Side-chain swaps in a minibinder against a cyanobacterial PIN domain protein

The site on this PIN domain-containing protein from Cyanophyceae poses a problem of mixed chemistry. Leucines, an isoleucine and a tyrosine lie among acidic and basic side chains, so a binder has to cover nonpolar surface while finding partners for the polar groups it takes out of water.

The target sequence is: MIVILDSNILALLVTPLDEKFSEDEKLGTEIHQCTKWFERLLSKGARIIVSDICDYEVRREFIRIKSKSVQELDNLRDLIEFKPVTFAVLEKAAELWAEARYLSQSNKIKENIDVDCIMAAQWCLLKEQYPGRKIIIATKNIKDFQRVTDCDVWQNITYL

The starting design, a helical minibinder of 81 residues, is: SEFFRELMGREEGVSPGQVFYASVLRKRELERRGASPELMRAIRELVAAANEAHERALKENDPALNRRLLDRLREIVAAAQ

Here is the predicted structure of the unmutated complex.
Amino acid sequence: MIVILDSNILALLVTPLDEKFSEDEKLGTEIHQCTKWFERLLSKGARIIVSDICDYEVRREFIRIKSKSVQELDNLRDLIEFKPVTFAVLEKAAELWAEARYLSQSNKIKENIDVDCIMAAQWCLLKEQYPGRKIIIATKNIKDFQRVTDCDVWQNITYL
Amino acid sequence: SEFFRELMGREEGVSPGQVFYASVLRKRELERRGASPELMRAIRELVAAANEAHERALKENDPALNRRLLDRLREIVAAAQ
């Protein structure tokens, strides 16, 4: 199984818990729960992939607020695969972007879908490369990806 | 570490992704302890080999290779004591 993380999931995995939290408070956080979910997938041998566009999206925010969490993002790059945004990815993403705009008869889609289209393009190219594999985007909002990809909320994704 | 202990005792059914993950965890532990350059070279080489085996397993799994990689991890762990 291949799992592609969206930016919100990536951000959860690199955000440290406040050391002042009690043990019960830590266990109840989305950060802790998402980290345990991620560790469970790795311990089962899942292949986890992040688009470099999601690294960029998370990294620019950490740089803007001067967060030390940039180091945690760098540490993650030796544990999971960060896929480059190649010309082939951008070409496919442009097609998906144009299709999304033609299908909208009003401004019902969000104003900026560039990251979503790039992630969906990377899913498409991986599916072409491994057509018999389960390839799923882990997200908090399936509406961003459900038109084109196999996706689910991260809590529902398990590796059996 | 429960994952690591279970994997280190396993006789069969090992995947290259599990070996890769265990190898990265061990590499981080050895870095933290300031292990010798020889041990650091050995664990880095194992991480690279396990990652390659994990990628190749997307098309074709090699159970014998996976076991050899796990045995190499066991050797590195023993040498680090």

All structures and binding effects here are computed predictions, and none is an experimental measurement. Each step makes its swaps in the incumbent, the best design so far.

1. The first swap is Y to M at position 21, in binder helix 2, where the tyrosine rests against target L42, S43 and L79. Predicted affinity falls sharply, and the starting design stays. The variant has no reliable placement on the target. A flexible methionine probably cannot cover this patch as a broad ring does.

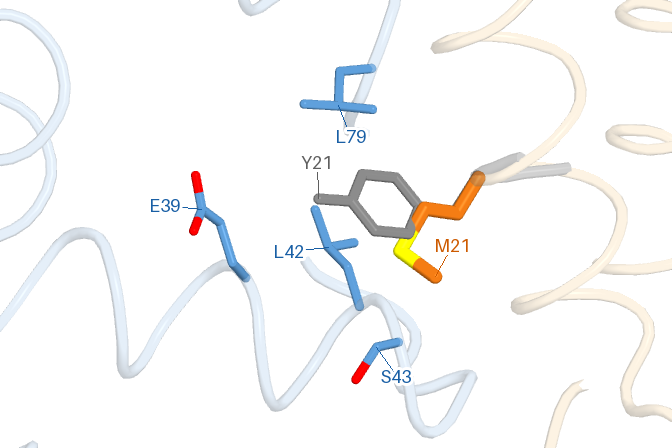
Y to M at 21, overlaid on the earlier pose, with the old side chain gray, the new one orange, and target E39, L42, S43 and L79 blue. Here and below, any dashes link polar atoms that lie close in one sampled model; the discussion ignores those that don't recur across predictions.

2. In helix 3, the swap is N to V at position 51, whose amide only grazes target R47. Predicted binding is greatly reduced, and no trustworthy complex emerges. So light a contact hardly explains this, though valine lacks side-chain hydrogen bonding and is a mediocre helix former.

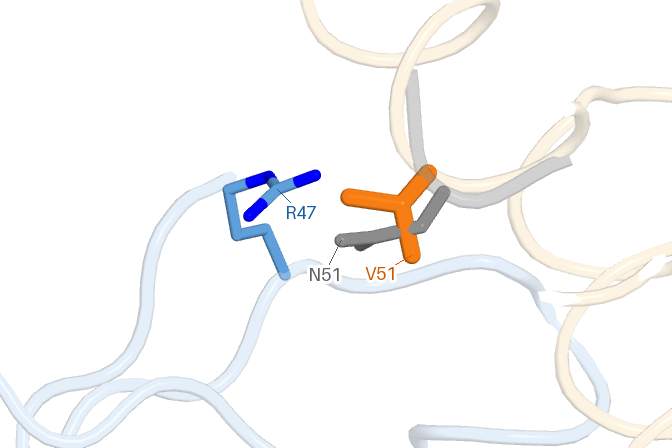
N to V at 51, overlaid on the earlier pose beside target R47.

3. Next is L to A at position 58. This helix 3 leucine nestles among target I2, R47, Y130 and R133, and its backbone hydrogen-bonds to R133. The swap is predicted to destabilize the complex severely, leaving its geometry uncertain. A methyl group is presumably too small to fill the space.

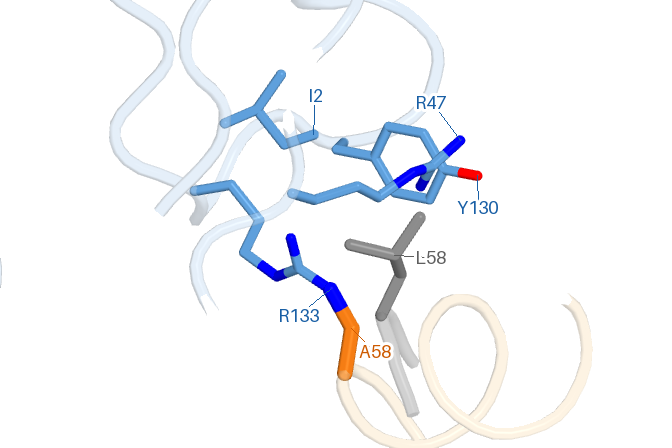
L to A at 58, among target I2, R47, Y130 and R133.

4. Q to K at position 18 replaces a helix 2 glutamine that hydrogen-bonds to the backbone of target S43 and lies against K44. Predicted affinity falls steeply, with no dependable binding mode. Lysine may miss the amide's bonding geometry while bringing positive charge up to the target's lysine.

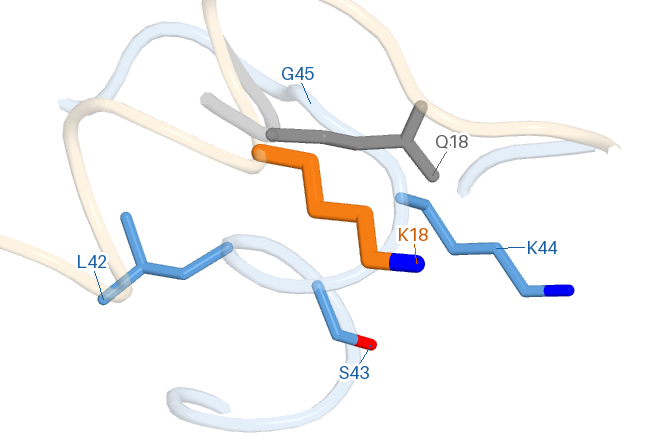
Q to K at 18, overlaid on the earlier pose near target L42, S43, K44 and G45.

5. S to H at position 15 changes a loop serine that just brushes target K44 and G45. Predicted binding is improved, and this becomes the incumbent. The histidine lies against target G45 and hydrogen-bonds to Y159. Elsewhere, binder H54 gains hydrogen bonds to target R47 and the G45 backbone, and binder K59 reaches target Q129, which suggests that helix 3 seats better.

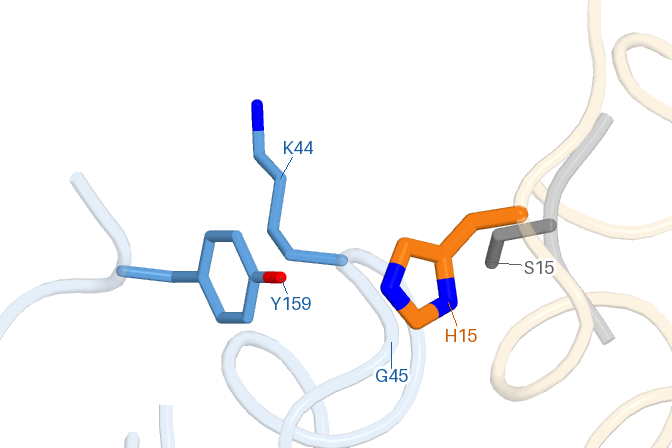
S to H at 15, with target K44, G45 and Y159.

6. G to Y at position 17 alters a helix 2 glycine in faint contact with target L42 and G45. There is a large fall in predicted affinity, and the binder cannot be placed with confidence. The helix likely passes too close to the target to admit a ring.

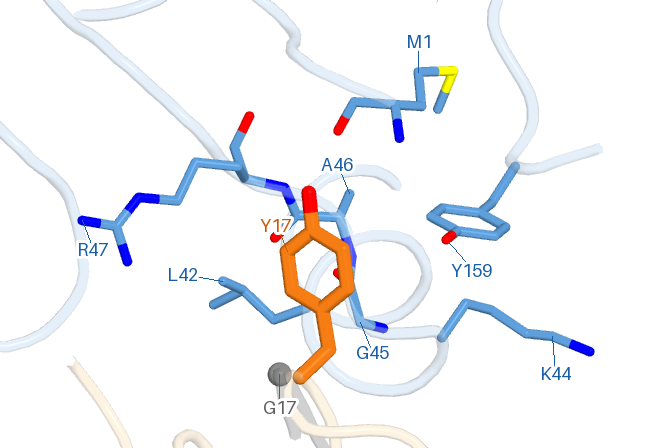
G to Y at 17, overlaid on the earlier pose near target residues including L42, G45 and Y159.

7. L to D at position 58 puts an acid where leucine meets target I2, R47, Y130 and R133. Predicted binding is reduced. The aspartate forms a salt bridge with R133 and still touches Y130, but loses I2 and R47, and the hydrogen bonds from binder N51, H54 and A57 disappear. The charge pair apparently repays only part of what leucine's bulk provides.

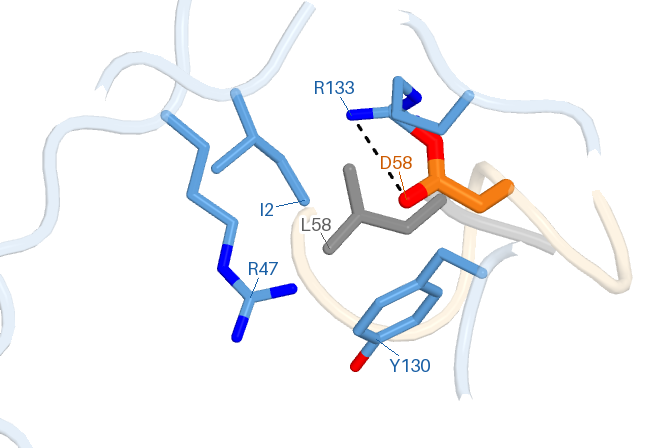
L to D at 58, among target I2, R47, Y130 and R133.

8. In helix 1, F to L at position 3 exchanges a ring that leans on target S43. Predicted affinity falls. Leucine touches the same serine, so the contacts leave the loss unexplained; the ring may cover more surface or support the binder's fold.

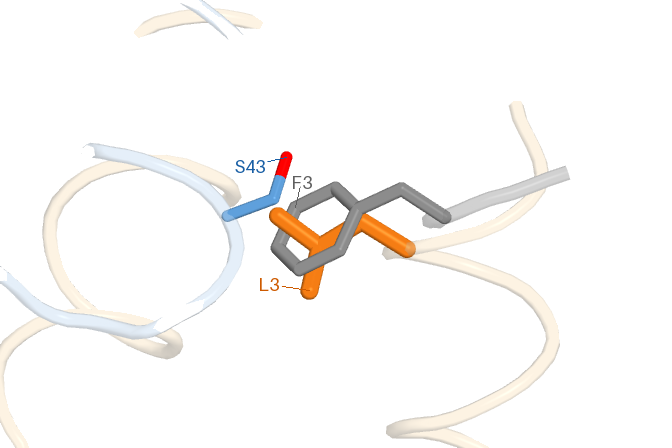
F to L at 3, beside target S43.

9. F to N at position 20 replaces a helix 2 ring lying on target L79. This is predicted to destabilize the complex greatly, and no clear docking arrangement results. A small polar amide is probably a poor partner for that leucine.

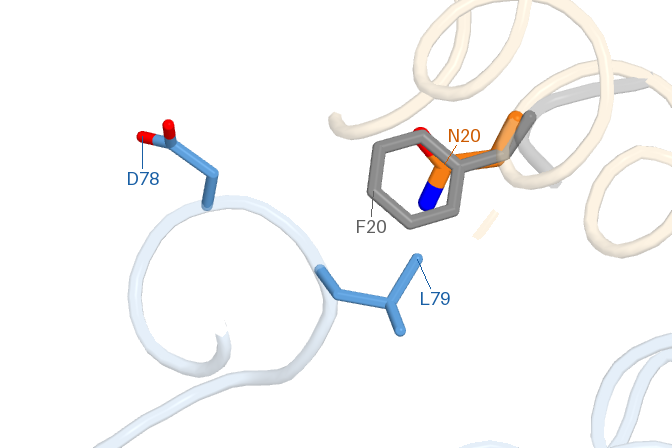
F to N at 20, with target D78 and L79.

10. Two swaps come together: F to R at position 20 and H to Y at position 54. The phenylalanine covers target L79, while the histidine rests on target R47 and hydrogen-bonds to it and to the G45 backbone. Predicted binding is strongly reduced. The new arginine bonds to the backbone of target L79, and the tyrosine to those of G45, A46 and R47. Binder E55 gains a salt bridge to target R47, but binder N51 loses its bond there and K59 leaves target Q129. The added polar contacts may not make up for lost nonpolar ones, though neither swap can be blamed alone.

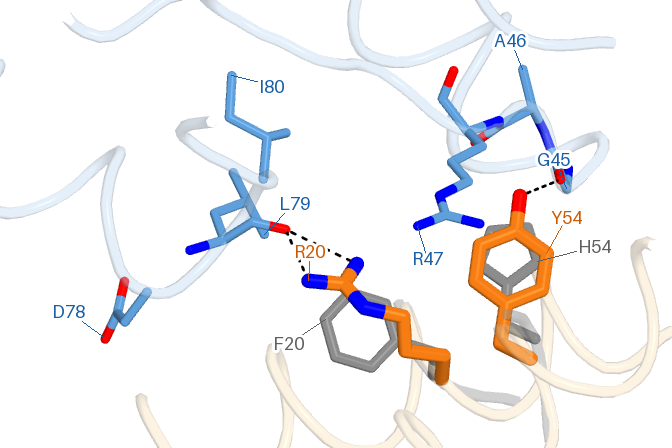
F to R at 20 and H to Y at 54, with target G45, A46, R47, D78, L79 and I80.

11. Y to R at position 21 is paired with A to Q at position 57. The tyrosine spans target L42, S43 and L79, and the alanine's backbone bonds to target R133. Predicted affinity falls a long way, without a credible model of the complex. Given step 1, losing the ring is a plausible cause, but the glutamine's share is unknown.

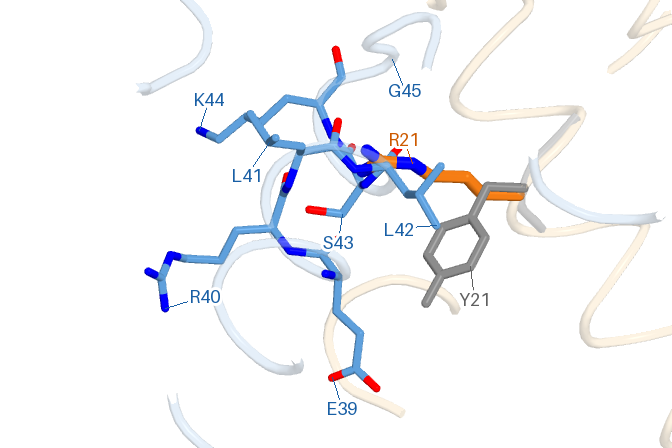
Y to R at 21, overlaid on the earlier pose along target E39 through G45.

12. H to E at position 54 changes just the histidine that links target R47 and the G45 backbone. Predicted binding is heavily reduced, and the binder's position is unresolved. An acid beside an arginine looks attractive, but glutamate has no flat ring and cannot donate a side-chain hydrogen bond, either of which may matter here.

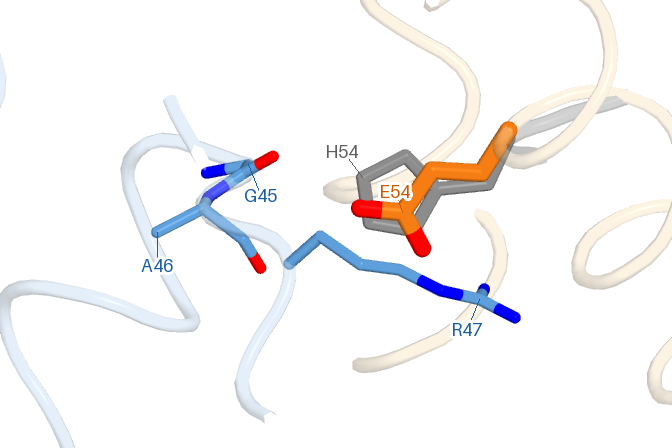
H to E at 54, overlaid on the earlier pose by target G45, A46 and R47.

13. R to E at position 28 reverses a charge in helix 2. The arginine forms a salt bridge with target D78, bonds to the N75 backbone and touches L79. The complex is predicted to be much less stable, and no firm placement is found. Repulsion from D78 in place of attraction is the likely reason.

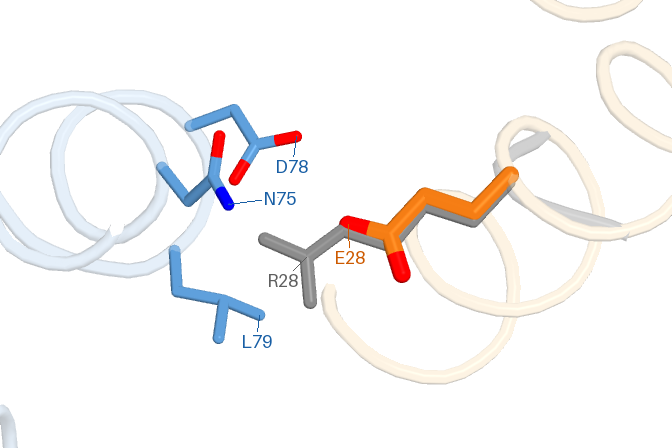
R to E at 28, overlaid on the earlier pose with target N75, D78 and L79.

14. K to N at position 59 shortens a helix 3 side chain that runs along target Q129 and Y130. Predicted affinity falls sharply. Asparagine keeps only Y130, and binder L58 no longer presses against target R133. Lysine's long aliphatic stem seems to help seat this end of the helix.

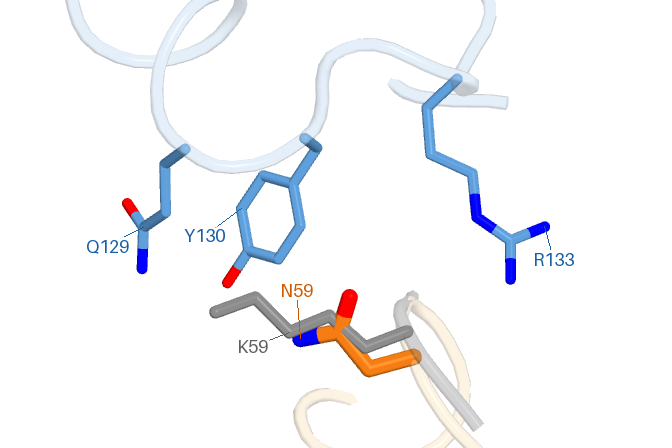
K to N at 59, with target Q129, Y130 and R133.

15. H to E at position 15 replaces the loop histidine that touches target G45 and bonds to Y159. Predicted affinity rises, giving a new incumbent. The glutamate makes no persistent target contact, so direct interactions do not explain the gain. Longer-range attraction to target K44 is one possibility.

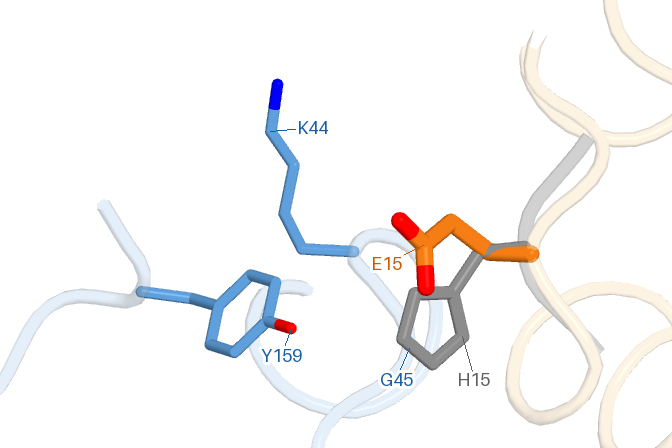
H to E at 15, with target K44, G45 and Y159.

16. E to S at position 15 comes with K to R at position 59. The glutamate has no regular target partner, whereas the lysine lies along target Q129 and Y130. Predicted binding is greatly reduced, and both swaps are dropped. Serine skims target K44 and G45, and arginine retains only Y130. Binder V24, R28 and N51 also lose contacts with target D78, L79 and R47, respectively. Alongside step 14, this suggests that position 59 depends on shape more than charge alone, though the serine may contribute.

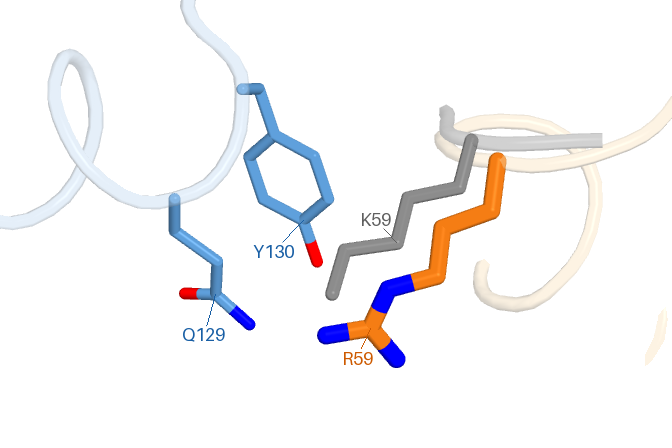
K to R at 59, with target Q129 and Y130.

17. E to S at position 15 now accompanies R to M at position 26, in helix 2. Neither old residue holds a lasting contact with the target. The pair is predicted to stabilize the complex and is carried forward. Serine again grazes target K44 and G45, while methionine has no consistent target partner. Since serine restores the starting residue, the gain over the start belongs to M26. The contacts do not say why; methionine may steady the binder's own helices.

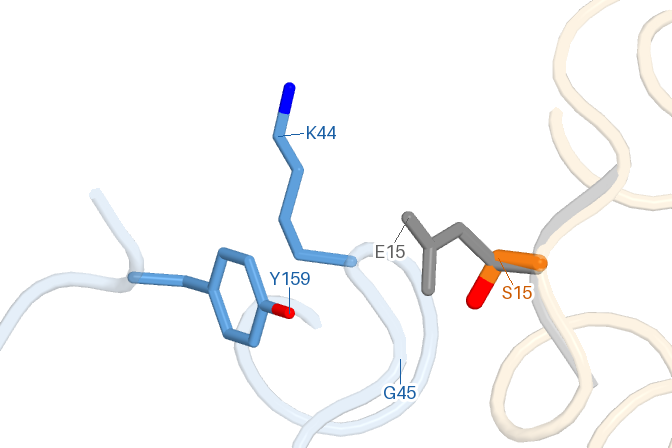
E to S at 15, with target K44, G45 and Y159.

18. H to Q at position 54 is combined with R to L at position 56. The histidine bonds to target R47 and the G45 backbone, while the binder's arginine has no stable target contact. Predicted affinity falls, so the incumbent stands. Glutamine still lies against R47 but makes neither bond, and the new leucine finds no regular partner. Binder E55 gains a salt bridge to target R47, while binder L58 and K59 slip off target R47 and Q129, respectively. The missing histidine bonds are a likely cause, although the swaps are not separated.

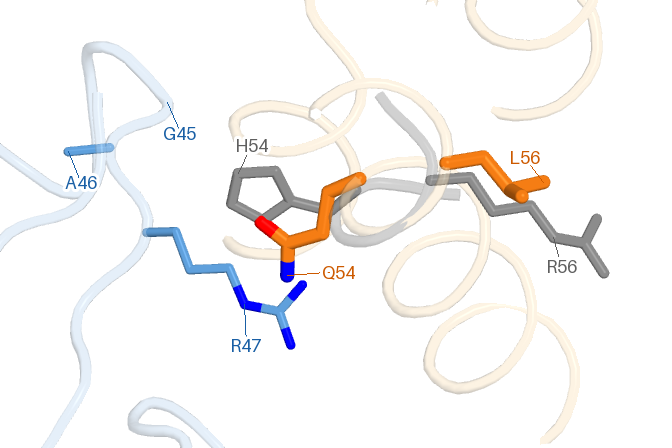
H to Q at 54 and R to L at 56, with target G45, A46 and R47.

The best design overall comes from step 17: SEFFRELMGREEGVSPGQVFYASVLMKRELERRGASPELMRAIRELVAAANEAHERALKENDPALNRRLLDRLREIVAAAQ

Its predicted binding is greatly improved over the start, and its interface is modelled with confidence. Position 15 has passed through histidine and glutamate back to serine, so the only net change is R to M at position 26.

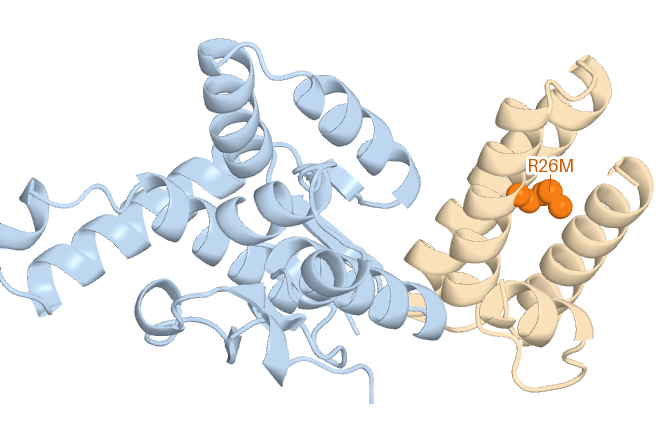
The final complex, with the target pale blue, the binder pale orange and the changed side chain, M26, as orange spheres.

The predictions favor a binder whose helix 2 covers the target's nonpolar patch with aromatic rings: F20 on target L79, and Y21 across L42, S43 and L79, supported by binder V24 and by F3 from helix 1. Around that patch, they favor the amide of binder Q18 at the target's S43 backbone, a glycine at position 17, and positive charge facing target D78, supplied by binder R28 and the untested K27.

On helix 3, the preferred side chains are N51 and H54 for hydrogen bonding around target R47, a bulky nonpolar L58 among target I2, R47, Y130 and R133, and a long, unbranched K59 along target Q129 and Y130. The predictions argue against giving up the rings, shrinking L58, crowding position 17 or facing target D78 with an acid, and no variant that gains a salt bridge at the expense of existing contacts comes out ahead. The predicted gains come at binder positions 15 and 26, at the rim of the interface or outside it, with the central side chains left in place.